Side-chain replacements in a minibinder against a PspA/IM30 family protein

A long, mostly helical site on which leucines and isoleucines alternate with charged and polar side chains poses a chemical problem: a binder must cover the nonpolar surface without cutting polar groups off from water and leaving them unpaired. The target here, a PspA/IM30 family protein from Actinomycetes, presented such a site to a 93-residue minibinder.

Target sequence: MAVQKLGRGFVDRLARLIDFRVDERTRALADRVNNLEHATADHRRRLDNAERNLEEARGDLRWARAELDRLIPHVAAQEGRLETLRESMSLVPKADAPQIAEARTLIEEIQRQHAQIRVRLAGISRYEDRLRRLEDRVEEPVAQ

Starting binder sequence: GRRRRRRRALLPVLDALEELDELLRALFGVMSSARRAPARIADALDDDDPDGSARTRRRAAPERDDESDAEYDRRQRELIRRARRLIRALERS

Predicted structure:
Amino acid sequence: MAVQKLGRGFVDRLARLIDFRVDERTRALADRVNNLEHATADHRRRLDNAERNLEEARGDLRWARAELDRLIPHVAAQEGRLETLRESMSLVPKADAPQIAEARTLIEEIQRQHAQIRVRLAGISRYEDRLRRLEDRVEEPVAQ
Amino acid sequence: GRRRRRRRALLPVLDALEELDELLRALFGVMSSARRAPARIADALDDDDPDGSARTRRRAAPERDDESDAEYDRRQRELIRRARRLIRALERS
């Protein structure tokens, strides 16, 4: 009788200790789950931003490529017309007008601008090729 | 004569400058679009490293061409003003 009554009091205290430990572990697990859910949502948001930025970059590169293809022959045509103009001005006697000398200087400056434009177009074209190769490597993986 | 020859030589200079102006504006559009693409890619790849490794510095290096674009635009406007003054001087003579 006394041993059974003492054993029952001990069993009750042990049960309360076990319940406390289980509640503590359950709260710790819930905290871990909540933290993982927040981290996952943050990672998804950052991935969505990255995908949007890449899509906009693709659009910018397509537009720039189309413009490069249009501009290159346009520059060549303007250079040809400007060289014809330069040649026609060399036939005008210098003694007739000091304004012809200034016009030749302007033509030379325009020719320098055309040369600078060609350098920039070539640089953009090479830069575009590098970005396209990078884009191809990103899009080829299994994750399609 | 001489006056007619001078006009024949000079009026096309202004036409060439106007064509160059159109070409420069198109080039600025291409440059702007090309600059946006690498910045967007760099942001997508390196957003979580703001305090900078050497890689971030190399990828996000400032574009010097923005200052160069403004210089080209200023020079183009100067050339157009010079050409117009030249043509007006010929019309007065």
């Amino acid at each position: 009788m006394a041993v059974q009554k003492l054993g029952r009091g001990f069993v009750d205290r042990l049960a309360r200790l076990i319940d406390f430990r289980v509640d503590e572990r359950t709260r710790a697990l819930a905290d871990r789950v909540n933290n993982l859910e927040h981290a996952t949502a943050d990672h998804r948001r950052r991935l969505d931003n990255a995908e949007r930025n890449l899509e906009e970059a693709r659009g910018d590169l397509r537009w720039a490529r189309a413009e490069l293809d249009r501009l290159i022959p346009h520059v060549a045509a303007q250079e040809g017309r400007l060289e014809t103009l330069r040649e026609s001005m060399s036939l005008v006697p210098k003694a007739d007008a000091p304004q012809i000398a200034e016009a030749r200087t302007l033509i030379e400056e325009i020719q320098r601008q055309h040369a600078q434009i060609r350098v920039r177009l070539a640089g953009i074209s090479r830069y575009e090729d590098r970005l396209r190769r990078l884009e191809d490597r990103v899009e080829e993986p299994v994750a399609q | 004569g001489r006056r007619r020859r001078r006009r024949r030589a000079l009026l096309p200079v202004l036409d060439a400058l106007e064509e160059l102006d159109e070409l420069l504006r198109a080039l600025f559009g291409v440059m702007s679009s090309a600059r946006r693409a690498p910045a967007r890619i760099a942001d997508a790849l390196d957003d979580d490293d703001p305090d900078g490794s050497a890689r971030t510095r190399r990828r996000a290096a400032p574009e010097r061409d923005d200052e160069s674009d403004a210089e080209y635009d200023r020079r183009q406007r100067e050339l157009i003003r010079r050409a117009r003054r030249l043509i007006r001087a010929l019309e007065r003579s």

All structures and outcomes were computed predictions of the interface, and none was tested by experiment. Each mutant of the binder was made from and compared with the reference, the best design up to that point.

1. P38Y/I41W made predicted binding weaker. In the binder's first helix, Pro38 had only grazed target Tyr127 and Leu131, while Ile41 had rested against target Ala57. The mutant could not be placed reliably on the target. The large aromatic rings may have crowded this end of the interface, but neither replacement was tested alone.

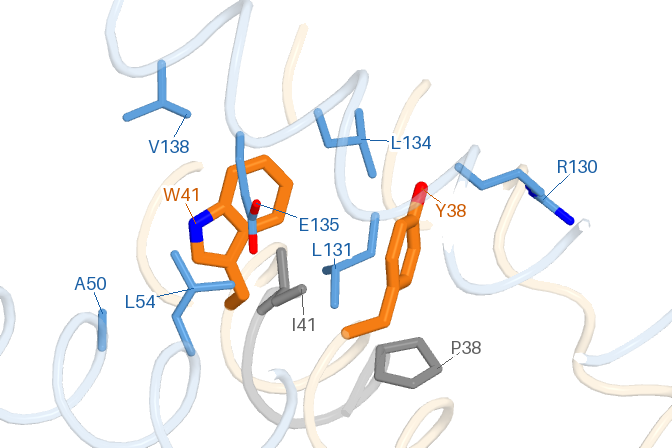
P38Y/I41W, with old side chains in gray, new ones in orange and target residues, including Leu54, Leu131 and Leu134, in blue. Dashes in these pictures mark polar contacts in a single prediction; the text goes by what most predictions agree on, which may be fewer bonds.

2. L23R probably impaired binding, according to the prediction. Binder Leu23, in the first helix, had lain against target Val75 and Gln78, and the arginine mutant gave no dependable pose. A long, charged side chain was presumably hard to accommodate beside the valine.

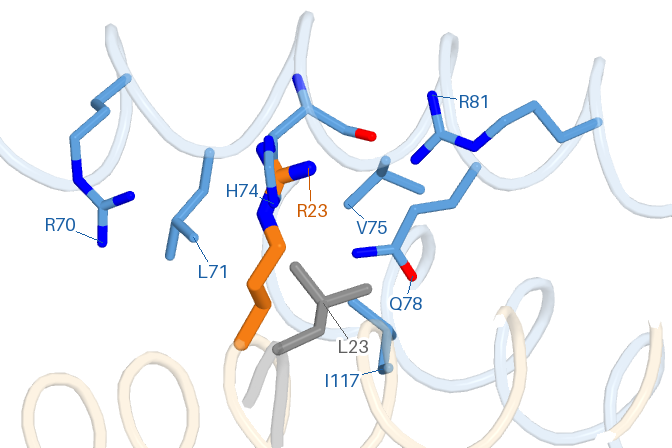
L23R laid onto the earlier pose, with target Leu71, His74, Val75 and Gln78.

3. E19D/L79V merited a look, as it greatly impaired predicted binding. Binder Glu19 had formed a salt bridge with target Arg81 and a backbone hydrogen bond with target Gln78, while Leu79, in the binder's second helix, had touched target Glu109. No trustworthy pose emerged. Both replacements shortened a side chain and introduced a poorer helix former, so lost reach or helix stability at either position could have been responsible.

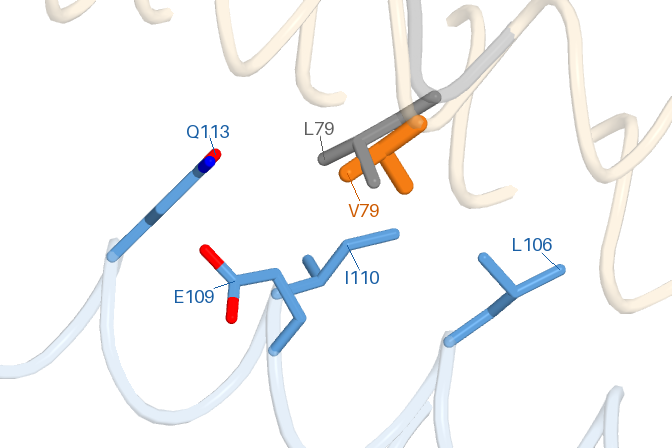
L79V with target Leu106, Glu109, Ile110 and Gln113.

4. Against the target, the A37L mutant was predicted to perform worse than the reference. Ala37, in the binder's first helix, had fitted against target Ala57 and Leu61. Leucine kept the first contact but exchanged the second for target Asp60 and Leu131, and contacts around target Gln78 were rearranged. This spot may have suited a small side chain that let the helices approach closely.

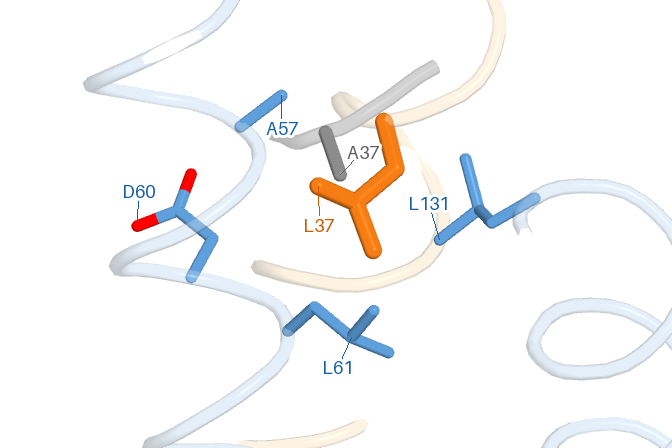
A37L with target Ala57, Asp60, Leu61 and Leu131.

5. Taken alone, E19L gave a mutant expected to bind about as tightly as the reference. Leucine gave up the salt bridge to target Arg81 and the backbone hydrogen bond to target Gln78, and instead lay against target His74 and Gln78. The pose shifted, bringing binder Ala16 to target Leu82 and binder Leu23 to target Leu71. New nonpolar contacts may have offset the losses, and the reference was retained.

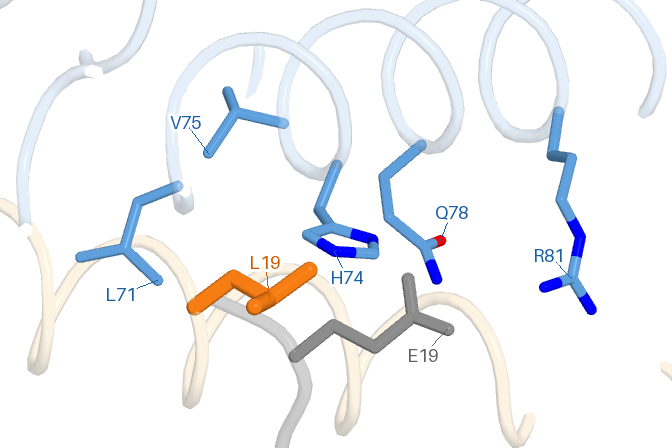
E19L with target His74, Gln78 and Arg81.

6. The next replacement was L20E. It helped predicted binding. Leu20, in the binder's first helix, had contacted target Ile110 and Gln113, whereas glutamate hydrogen-bonded to target Gln78 and His114 and lay against His114 and Ile117. Binder Ala16 also gained a backbone hydrogen bond with target Gln78, although binder Glu19 lost its salt bridge. The carboxylate apparently supplied partners for an amide and an imidazole that leucine could not satisfy. This mutant became the reference.

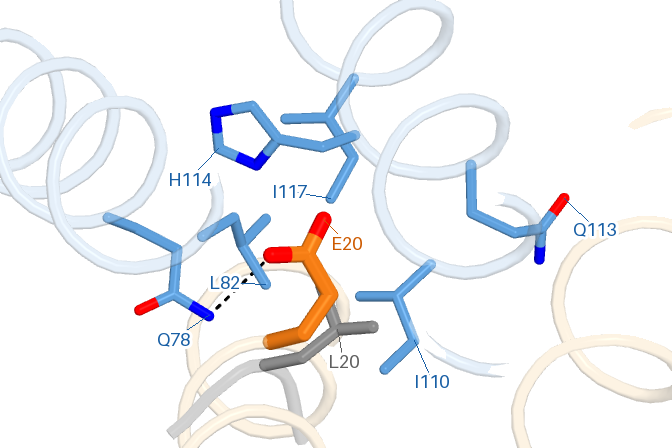
L20E with target Gln78, Ile110, Gln113, His114 and Ile117.

7. D47E left predicted binding about the same. In the binder's loop, Asp47 had made a backbone hydrogen bond with target Arg46, while glutamate leaned against target Arg46 and Asn49. The charge was conserved, and a loop could plausibly absorb the added length. The replacement was not kept.

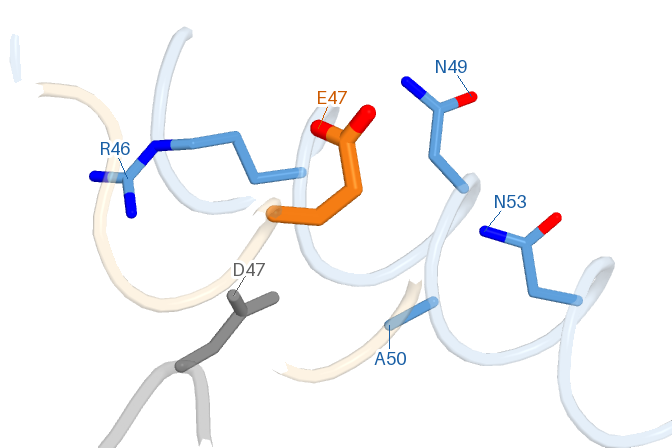
D47E with target Arg46 and Asn49, the old binder laid onto the new pose.

8. E20I probably impaired binding, and the predicted loss was large. Isoleucine touched target Leu82 but could not make the hydrogen bonds to target Gln78 and His114. The backbone bond of binder Ala16 also disappeared, and the return of the salt bridge between binder Glu19 and target Arg81 did not compensate. With both leucine and isoleucine ranking below glutamate, position 20 appeared to need polar pairing in this pose.

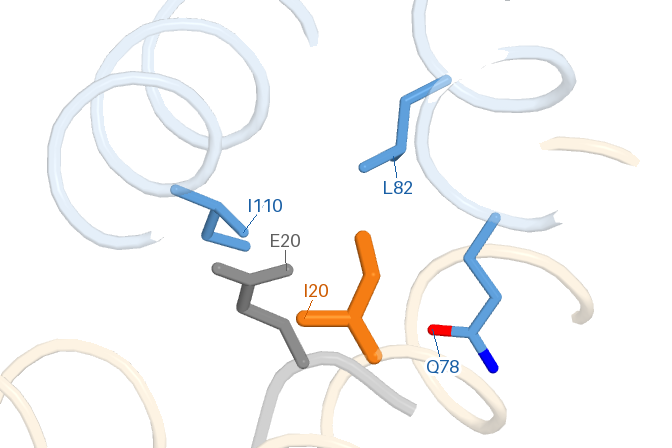
E20I with target Gln78, Leu82 and Ile110, the old binder laid onto the new pose.

9. A34V/P38M merited a look, as it hardly moved predicted binding. Binder residue 34 met target Tyr127 as either alanine or valine. Binder Pro38, which in this reference contacted target Tyr127 and Leu131, gave way to a methionine that reached only the tyrosine. The larger nonpolar side chains thus found no new partners, and the pair was not carried forward.

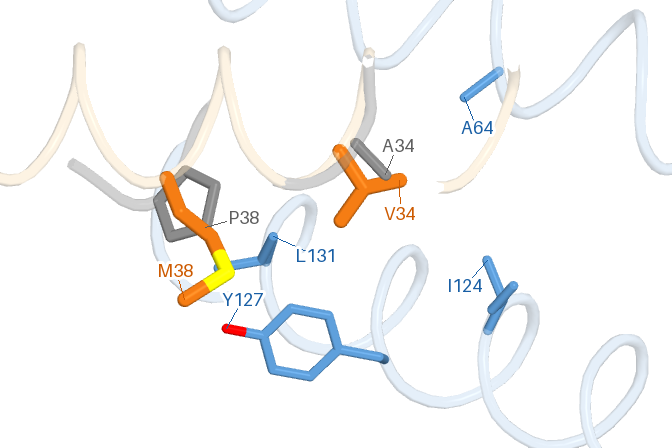
A34V/P38M with target Ala64, Ile124, Tyr127 and Leu131.

10. Against the target, the R6L/A61E mutant was predicted to perform better than the reference. Near the binder's N-terminus, Arg6 had hydrogen-bonded to the backbone of target Asp96 and touched Ala97, whereas leucine settled against target Leu85. In the binder's second helix, Ala61 had lacked a steady partner, whereas glutamate formed salt bridges with target Arg126 and Arg130. The pose shifted, so that binder Leu10 also reached target Leu85 and binder Val13 took over from Ala16 in backbone bonding to target Gln78. Both the leucine cluster and the charge pairing were plausible contributors, but their effects were not separated. This mutant, which retained L20E, became the reference.

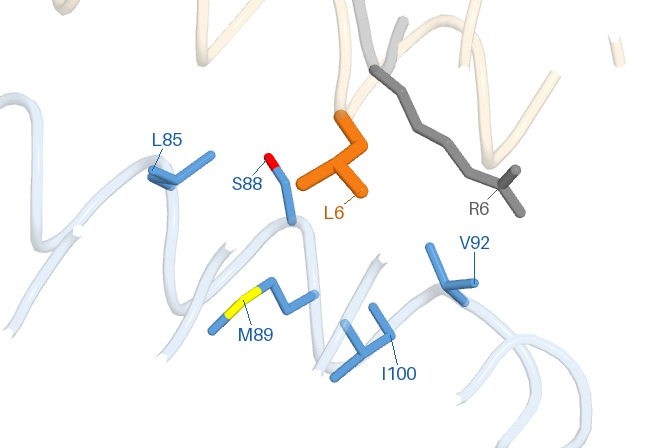
R6L with target Leu85, Met89 and Ile100, the old binder laid onto the new pose.

11. Taken alone on this reference, L23R was expected to leave binding about as tight as before. Binder Leu23 now only brushed target Glu67 and Leu71. Arginine lay along that leucine and formed a salt bridge with the glutamate, but also came near the like charge of target Arg70. The contrast with mutant 2 suggested that the position tolerated charge once it was less closely packed. The reference was unchanged.

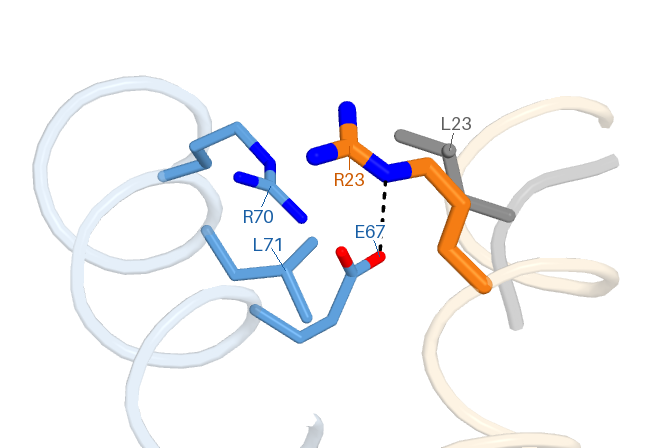
L23R with target Glu67, Arg70 and Leu71.

12. The next replacement was P38M. It hurt predicted binding. Methionine touched target Arg130 and Leu131 just as proline had, so local contacts did not explain the result. The pose shifted, however, and binder Leu10, Pro12 and Val13 lost their respective contacts with target Leu85, Arg81 and Gln78. Because methionine had been tolerated in mutant 9, its cost seemed to depend on the pose or on the accompanying A34V.

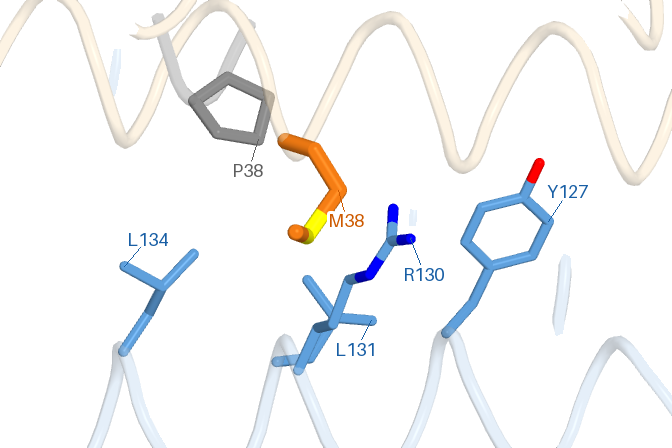
P38M with target Tyr127, Arg130, Leu131 and Leu134.

13. R2A/Y72F made no appreciable difference to predicted binding. Binder Arg2 had rested on target Val92 and Pro93, while alanine touched target Leu91. At binder position 72, phenylalanine preserved the backbone hydrogen bond with target Gln113 and the contacts with target Gln113, Gln116 and Arg120, and added Ile117. The tyrosine hydroxyl therefore appeared dispensable. Neither replacement was kept.

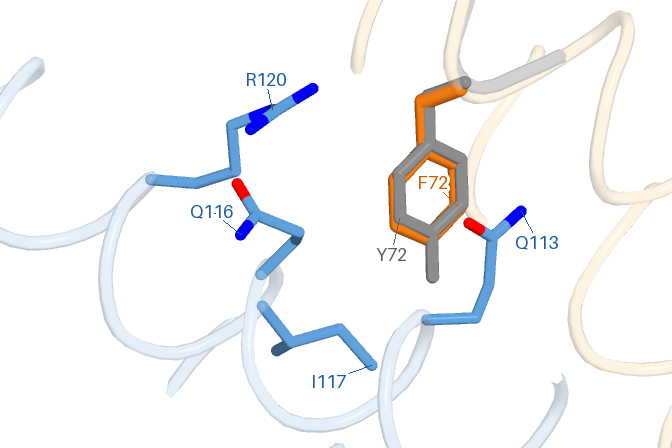
Y72F with target Gln113, Gln116, Ile117 and Arg120.

14. R82L probably impaired binding, as modelled. Arg82, in the binder's second helix, had combined a salt bridge to target Glu102, a hydrogen bond to target Thr105 and nonpolar contact with target Leu106. Leucine lay against target Thr105, Leu106 and Glu109 without any polar bond, and the pose shifted. Arginine, with its aliphatic stem and charged tip, seemed the closer match for this mixed patch.

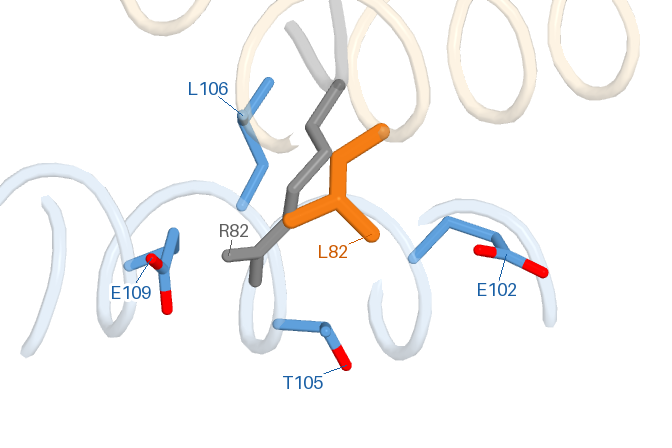
R82L with target Glu102, Thr105, Leu106 and Glu109.

15. R3H merited a look, as it left predicted binding essentially unchanged. Binder Arg3 had formed a salt bridge with Asp96 in the target's loop, and histidine both touched and hydrogen-bonded to the same aspartate. One polar interaction apparently substituted for the other, and the reference was retained.

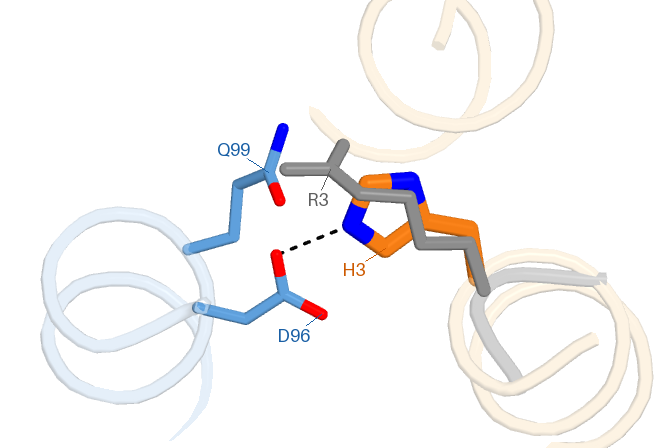
R3H with target Asp96 and Gln99.

16. Against the target, the D65Y/L90Y mutant was predicted to perform far worse than the reference. In the binder's second helix, Asp65 had made a salt bridge with target Arg126 and a hydrogen bond with target Tyr127, while Leu90 had rested against target Gln99. Neither tyrosine found a lasting contact, and the pose shifted. The helix had likely been loosened toward both ends, although the share of each replacement remained unknown.

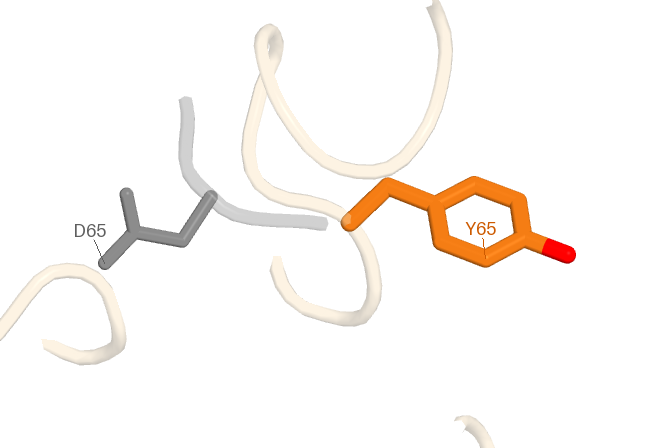
D65Y, the old binder laid onto the new pose, with no target residue near enough to be drawn.

17. Taken as a pair, R3L/R35M gave a mutant expected to bind less tightly than the reference. Binder residue 3 traded its salt bridge with target Asp96 for contact with target Ile100, while binder residue 35 stayed against target Tyr127. In the shifted pose, binder Met31 left target Leu61 and Ala64, and binder Arg59 approached the like charge of target Arg137. Leaving the aspartate without its partner may have mattered, but neither replacement was isolated.

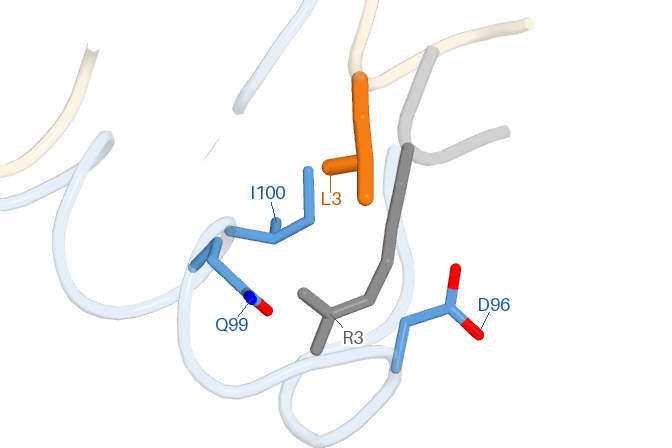
R3L with target Asp96, Gln99 and Ile100.

The best design overall was mutant 10, which carried R6L/L20E/A61E relative to the start. It ranked far above the starting binder, and its interface was predicted with confidence.

Final binder sequence: GRRRRLRRALLPVLDALEEEDELLRALFGVMSSARRAPARIADALDDDDPDGSARTRRRAEPERDDESDAEYDRRQRELIRRARRLIRALERS

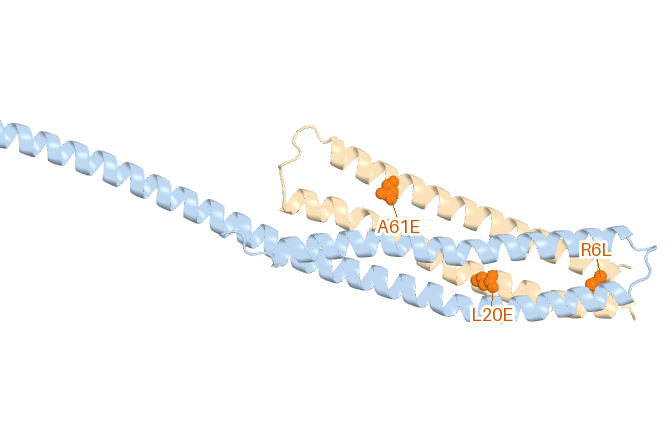
The whole final complex, with the target in pale blue, the binder in pale orange and side chains that differ from the start as orange spheres.

The predictions favored a largely nonpolar face along the binder's first helix. Binder Leu6, Ala9 and Leu10 gathered around target Leu85, binder Leu27, Val30 and Met31 covered the region of target Trp63 and Ala64, and binder Pro38 and Ile41 met target Leu131 and Leu134, respectively. Position 20 favored glutamate over leucine or isoleucine. Its hydrogen bonds to target Gln78 and His114 belonged to the earlier pose, however, and were absent from the final interface.

Along the second helix, the predictions favored complementary charge: acidic side chains at binder positions 61, 65 and 69 facing the target's Arg120, Arg126 and Arg130 cluster, and arginine at binder position 82 facing target Glu102. An aromatic ring at binder position 72 and leucines at 79 and 90 completed this face. Near the binder's N-terminus, position 3 accepted either arginine or histidine as a partner for target Asp96. The predictions disfavored leucine at binder positions 37 and 82, arginine at 23 while that position was closely packed, and methionine at 38 in the final pose. Among paired changes, they argued against large aromatics at 38 and 41 or at 65 and 90, shorter side chains at 19 and 79, and nonpolar substitutes for the arginines at 3 and 35.